The starting design is a nanobody (VHH) that lies side-on against a GNAT family acetyltransferase from Eubacterium, meeting it with CDR2, the adjoining framework and a little of CDR3. All structures and binding outcomes here are computed predictions, and none comes from an experiment.

Target sequence: MITKMGVPFNGLAGAGFSGSYKGMRFFMKTYDKENISVFVYPEPYNFENTKDENKEKVEFPYTHEGVDQCIDWLNQKYIDDKDKWDEAFNSRMNAE

Starting nanobody: EVQLVESGGGVVQPGRSLRLSCAASGFTFSKSVMHWVRQAPGKGLEWIGYILSSEFALYNPSLKSLVTISRDDSTNTLYLQMNSLRAEDTAIYYCAKSKTPYPSSYDLGYLEYWGKGTLVTVSS

A model of the two together, with the target as the first chain:
Amino acid sequence: MITKMGVPFNGLAGAGFSGSYKGMRFFMKTYDKENISVFVYPEPYNFENTKDENKEKVEFPYTHEGVDQCIDWLNQKYIDDKDKWDEAFNSRMNAE
Amino acid sequence: EVQLVESGGGVVQPGRSLRLSCAASGFTFSKSVMHWVRQAPGKGLEWIGYILSSEFALYNPSLKSLVTISRDDSTNTLYLQMNSLRAEDTAIYYCAKSKTPYPSSYDLGYLEYWGKGTLVTVSS
């Protein structure tokens, strides 16, 4: 499961946080210090190199409770679209 | 004693892929947070990312390189897959283990054990 271990609250206002779980990549950042933008997209590319049409986005408040909501949403997205993420996970080493 | 040995480095052409390995011994690998760090010629250390025992990985969000961290707990091996390699990816690549089971993504001072490194040169 995805946890908030290693995701310091103040870092969201800086470069943000990029990670992955079993084929699901995510990126979290606040652009306005009011909301956290959370994105999911399939492996193998990072946020910059993934087409926008392949990203799904939600926002939660930029609070510690909002970070918990981000993590809960990420874990639910993994469960809900597991076949998609499994396909991306199994092909993640084929990026060119 | 804790040992980390990187391998798989070499000279590769731009646009190619390369997979680095890190063989680990002397500790319970499956319960450890493992890191990749690199150092380009004449530059400081750049944190690439870490991976937890649950296959949860966190990456340096400022890193433009196309990398994927993975692990095989049955062989005590950490991997770094690098794709679409560019000249800027030329560096010595290190695997590392932290002092604690808790990750510290931006403070390299908590990395207690380091491998010798493996050199990757991206050149035509």

Numbering is sequential along each chain and follows no antibody scheme. The binder's Ala57 and Tyr59 pair backbone to backbone with Ser20 and Ser18 of a target strand. Around them, the binder's Glu55 rests against target Lys22, Phe56 against target Ile2 and Phe26, and Leu58 against target Phe17. The framework reaches target Arg25, Tyr45 and the C-terminal stretch around Met93, while CDR3 touches target Met5 and Phe17.

The S54P variant's predicted grip on the target is tighter than the starting design's. Ser54 in CDR2 only grazes target Met1, Tyr21 and Lys22, and proline only grazes target Phe89 and Arg92. However, the binder's Glu55 gains contact with target Tyr21 and a backbone hydrogen bond to Lys22, and framework Arg19 bonds to the backbone of target Met93. Some packing against target Ser18 and Met5 is lost. Proline may help by stiffening the loop in a suitable shape, and it is carried forward.

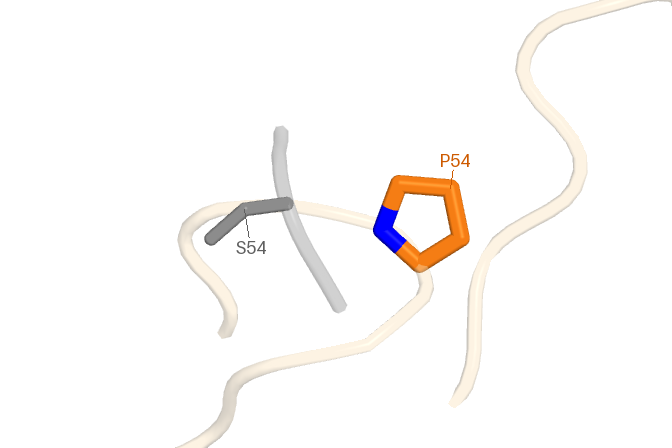
S54P, with the old binder laid onto the new pose, has the old side chain in gray and the new in orange; target residues, blue in close-ups, are too distant to appear here. These views use one predicted model apiece and draw its polar contacts as dashes; the description keeps to bonds found in a majority of the models.

Taken on its own, S105Y appears to favor binding in the model. Ser105 in CDR3 has no stable partner, whereas tyrosine lies against target Phe17 and hydrogen bonds to the backbone of target Ser18. The bond from binder Tyr50 to the backbone of target Met5 also reappears. A long aromatic side chain with a polar tip plausibly spans a gap that serine cannot. The mutation is kept.

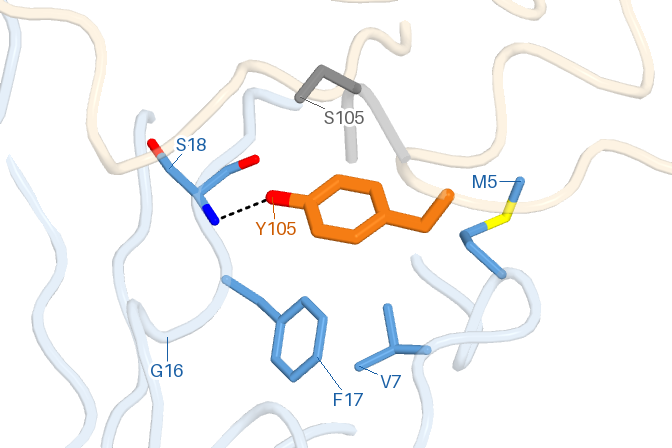
S105Y beside target Met5, Phe17 and Ser18, with the old binder laid onto the new pose.

Y59E leaves the binder's predicted hold far looser than that of the best design so far. Tyr59 pairs with the backbone of target Ser18 and lies across target Gly19 and Arg25. With glutamate, the binder cannot be placed reliably. A negative charge near the arginine seems a poor substitute for the ring, and tyrosine stays.

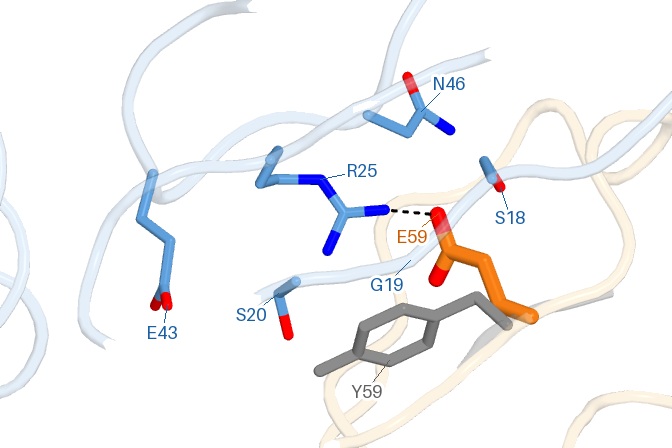
Y59E with target Ser18, Gly19, Arg25 and Glu43.

Y59D yields a binder expected to grip much less firmly than the best design so far. Aspartate keeps the backbone pairing, adds hydrogen bonding to target Ser18 and forms a salt bridge with target Arg25. Meanwhile, framework Val67 and Thr68 lose their hydrogen bonds to that arginine. The salt bridge may draw it away from the framework, and the missing ring probably costs as well. The variant is dropped.

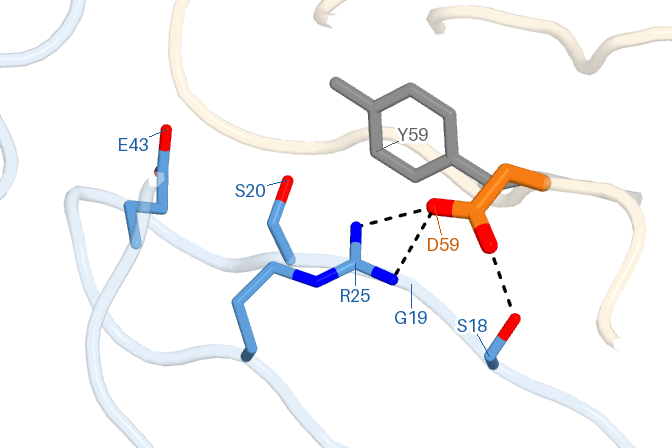
Y59D with target Ser18, Ser20, Arg25 and Glu43.

The F56M/Y102F variant, set against the best design so far, is predicted to bind better. Phe56 touches target Ile2, Met5, Tyr21 and Phe26, of which the more flexible methionine retains Ile2 and Tyr21. In CDR3, Phe102 meets target Met5, where Tyr102 had no lasting contact. Binder Leu58, Asn83 and Tyr105 gain contact with target Phe17, Glu96 and Pro8 respectively, while binder Tyr50 loses its hydrogen bond. Neither mutation can be credited alone, and both go forward.

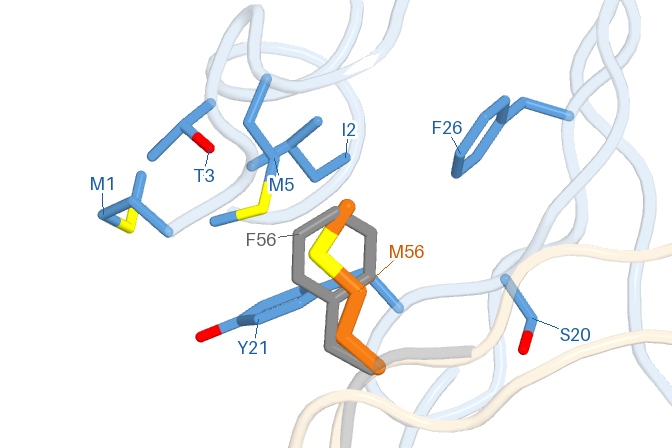
F56M among target Ile2, Met5, Tyr21 and Phe26.

The E55L/L58T variant is modelled as a far weaker binder than the best design so far. Glu55 lies along target Tyr21 and Lys22, bonding to the latter's backbone, and Leu58 sits against target Phe17 and Phe26. The variant finds no dependable position on the target. Removing an acid beside a lysine could be responsible, as could putting a small polar residue against aromatic rings. Neither mutation is kept.

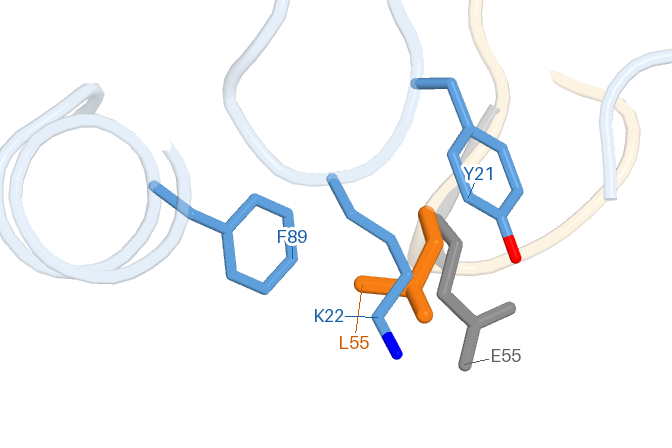
E55L near target Tyr21, Lys22 and Phe89, with the variant laid onto the earlier design's pose.

The M56F/Y105S variant's computed grip is about as tight as before. Both positions return to their starting residues: Phe56 adds target Phe26 to the Ile2 and Tyr21 contacts, while Ser105 gives up target Pro8 and Phe17 and merely brushes Gly6. The effects may offset each other, or both may be small here, so methionine is not established as superior to phenylalanine. Met56 and Tyr105 remain.

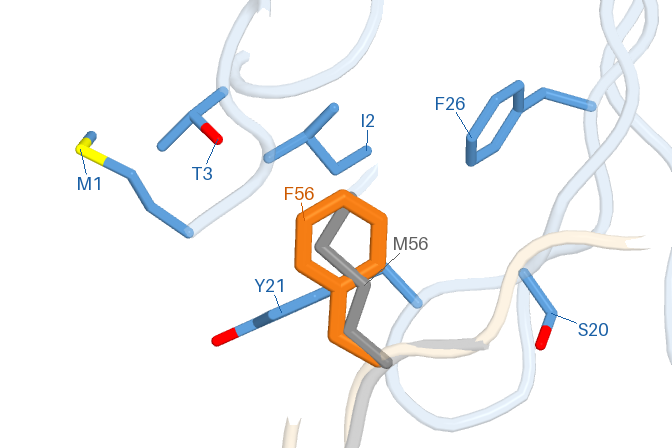
M56F among target Ile2, Tyr21 and Phe26.

On its own, M56G appears to strongly disfavor predicted binding. Glycine removes the side chain that nestles against target Ile2 and Tyr21, and no trustworthy complex emerges. Since methionine and phenylalanine both serve here, the site probably needs hydrophobic bulk, though added backbone freedom may also hurt. Met56 is retained.

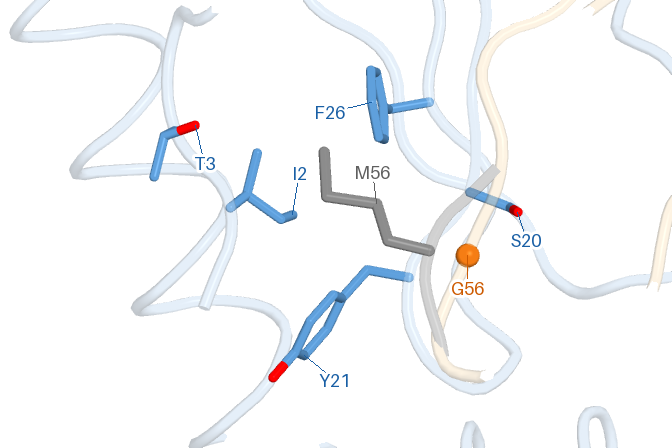
M56G with target Ile2, Ser20, Tyr21 and Phe26.

P54L/A57T leaves the modelled hold much looser than that of the best design so far. Leu54 trades proline's glancing approach to target Phe89 and Arg92 for one to Met1 and Tyr21, and Thr57 keeps alanine's backbone bond to target Ser20. Farther off, framework Lys64, Ser70 and Asn83 lose contacts with target Asn46, Met93 and Glu96. A less rigid loop or a branched residue in the paired strand might shift the whole binder. Both mutations are discarded.

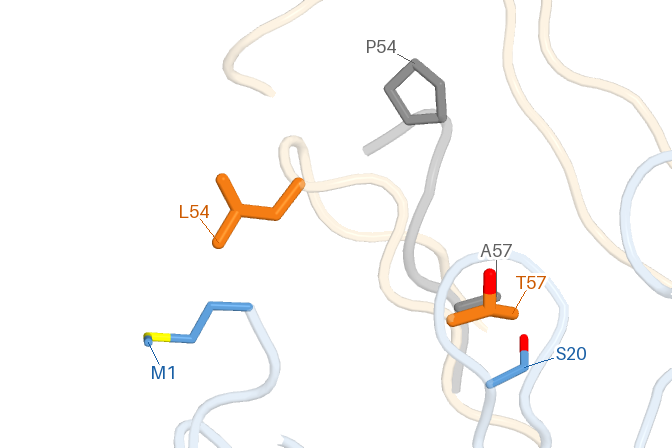
P54L/A57T with target Met1 and Ser20.

Y106F yields a binder predicted to grip less firmly than the best design so far. At this stage neither ring at binder position 106 touches the target consistently, yet binder Leu58 loses target Phe26 and binder Asn83 loses target Glu96. The hydroxyl may support the nanobody's own shape, but the local contacts give no explanation. Tyr106 stays.

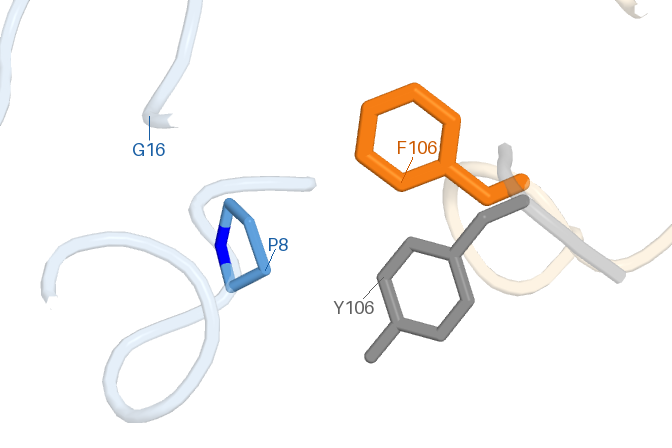
Y106F with target Pro8 and Gly16.

The Y59F variant's computed binding is judged far worse than that of the best design so far. Phenylalanine preserves the backbone bond to target Ser18 and the contacts with Gly19 and Arg25. Binder Lys64 gains a salt bridge to target Glu48, and binder Asn83 parts from target Glu96. These shifts hardly explain so large a loss. Together with the acidic replacements, the result suggests that the whole tyrosine matters, hydroxyl included, and Tyr59 is retained.

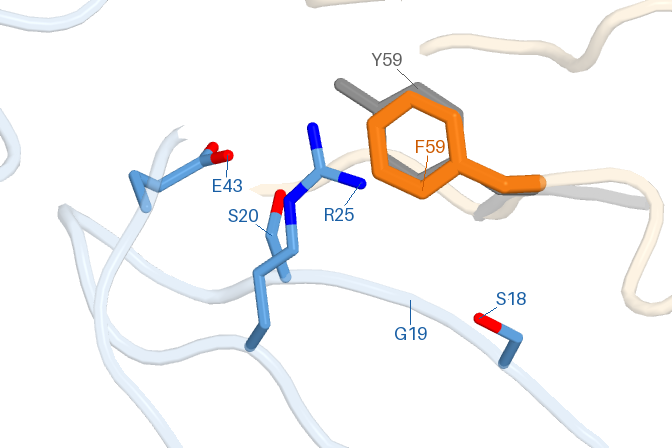
Y59F with target Ser18, Gly19, Arg25 and Glu43.

The L58F variant is predicted to be a stronger binder than the best design so far. Leucine touches target Phe17 and Phe26, whereas phenylalanine touches only Phe17. The gain may come from a better fit between aromatic rings, since the residue acquires no new partner. Phe58 is carried forward.

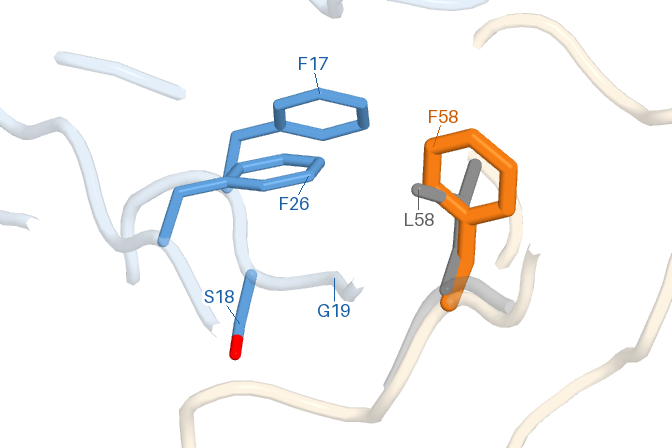
L58F beside target Phe17, Gly19 and Phe26.

The P54K/F58N variant's expected grip is far looser than before. Pro54 only skims target Phe89 and Arg92, while Phe58 leans on target Phe17, and with both replaced no convincing bound arrangement is found. Polar asparagine probably suits the aromatic patch poorly, and lysine gives up proline's rigidity, but their shares cannot be separated. The variant is set aside.

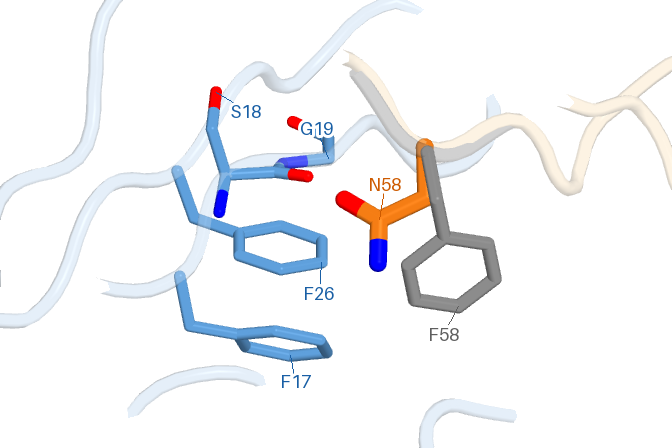
F58N near target Phe17 and Phe26, with the variant laid onto the earlier design's pose.

Taken alone, P103I appears to disfavor binding in the model. Neither proline nor isoleucine holds a steady contact from this CDR3 position, but binder Tyr105 loses its hydrogen bond to the backbone of target Ser18. That may signal a wider change in a loop that proline helps to shape. Pro103 stays.

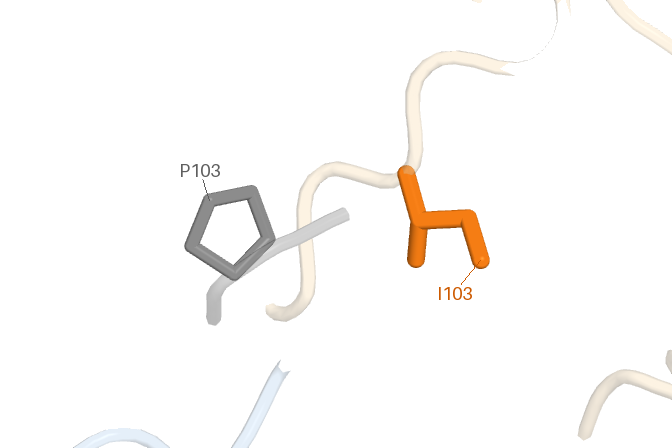
P103I, with the old binder laid onto the new pose and no target residue near enough to draw.

E55G leaves the predicted hold far looser than that of the best design so far. Glutamate lies against target Tyr21 and Lys22 and pairs with the lysine's backbone, while glycine loses that bond and scarcely reaches either residue. Binder Pro54 moves against them instead, and framework Ser17 and Arg19 lose their bonds to the backbone of target Glu96 and Met93. A more flexible CDR2 seems to settle differently, disturbing distant contacts. Glu55 is kept.

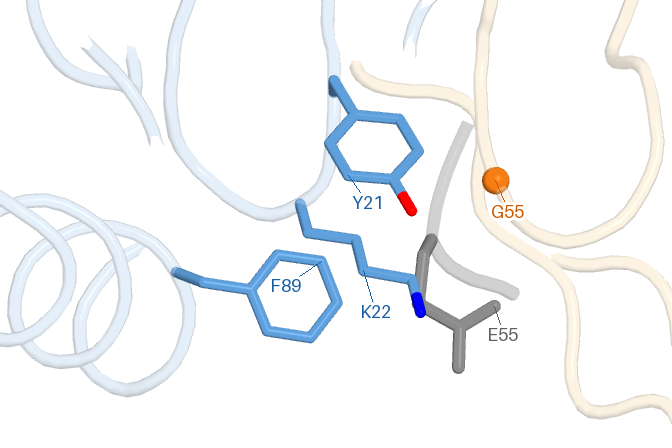
E55G with target Tyr21, Lys22 and Phe89.

F102K/S104N yields a binder modelled to grip about as firmly as the best design so far. Neither CDR3 position has a persistent target contact, before or after. Binder Tyr105 loses its contact with target Phe17 and its bond to Ser18 at no evident cost, so that bond alone is unlikely to explain the P103I result. The pair is not adopted.

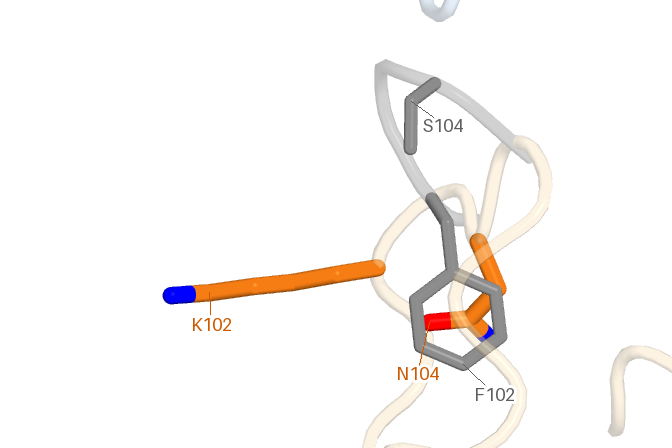
F102K/S104N, with the old binder laid onto the new pose and no target residue near enough to draw.

The best design overall is S54P/F56M/L58F/Y102F/S105Y. It is predicted to bind far better than the starting nanobody, and its interface is modelled with confidence.

Final sequence: EVQLVESGGGVVQPGRSLRLSCAASGFTFSKSVMHWVRQAPGKGLEWIGYILSPEMAFYNPSLKSLVTISRDDSTNTLYLQMNSLRAEDTAIYYCAKSKTPFPSYYDLGYLEYWGKGTLVTVSS

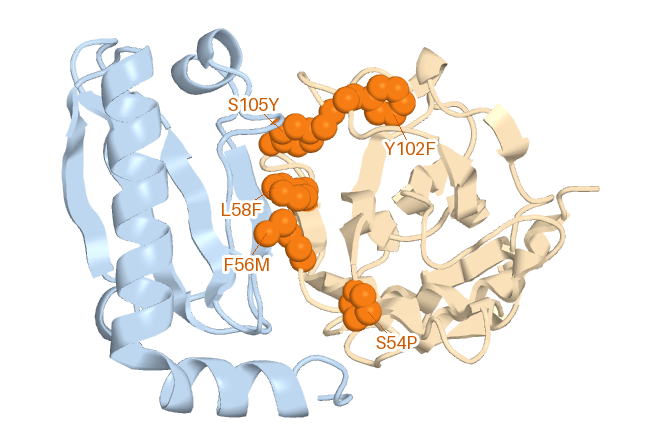
The whole final complex, with the target pale blue, the binder pale orange and side chains that differ from the start as orange spheres.

The predictions favor a binder whose CDR2 pairs through the backbone of positions 55, 57 and 59 with target Lys22, Ser20 and Ser18. Along that stretch of the binder they prefer proline at 54, glutamate at 55, a bulky hydrophobic residue at 56 against target Ile2 and Tyr21, and phenylalanine at 58 against target Phe17. Tyrosine at 59 is the clearest requirement, since even phenylalanine falls far short. Alanine is the cautious choice at 57, where threonine was tried only alongside another mutation.

The framework carries much of the remaining interface, with Val67 and Thr68 bonding to target Arg25, and Ser17, Arg19, Asn83 and Ser84 bonding to the target's tail from Met93 to Glu96. In CDR3, the predictions favor keeping Pro103 and Tyr106 despite their lack of steady contacts. Tyrosine at 105 can help, though its contacts seem dispensable in some settings, and 102 and 104 tolerate the polar pair tried. The changes to avoid are glycine at binder positions 55 or 56, acids at 59 and probably small polar residues at 58, along with any new contact that comes at the expense of the framework's hold on target Arg25.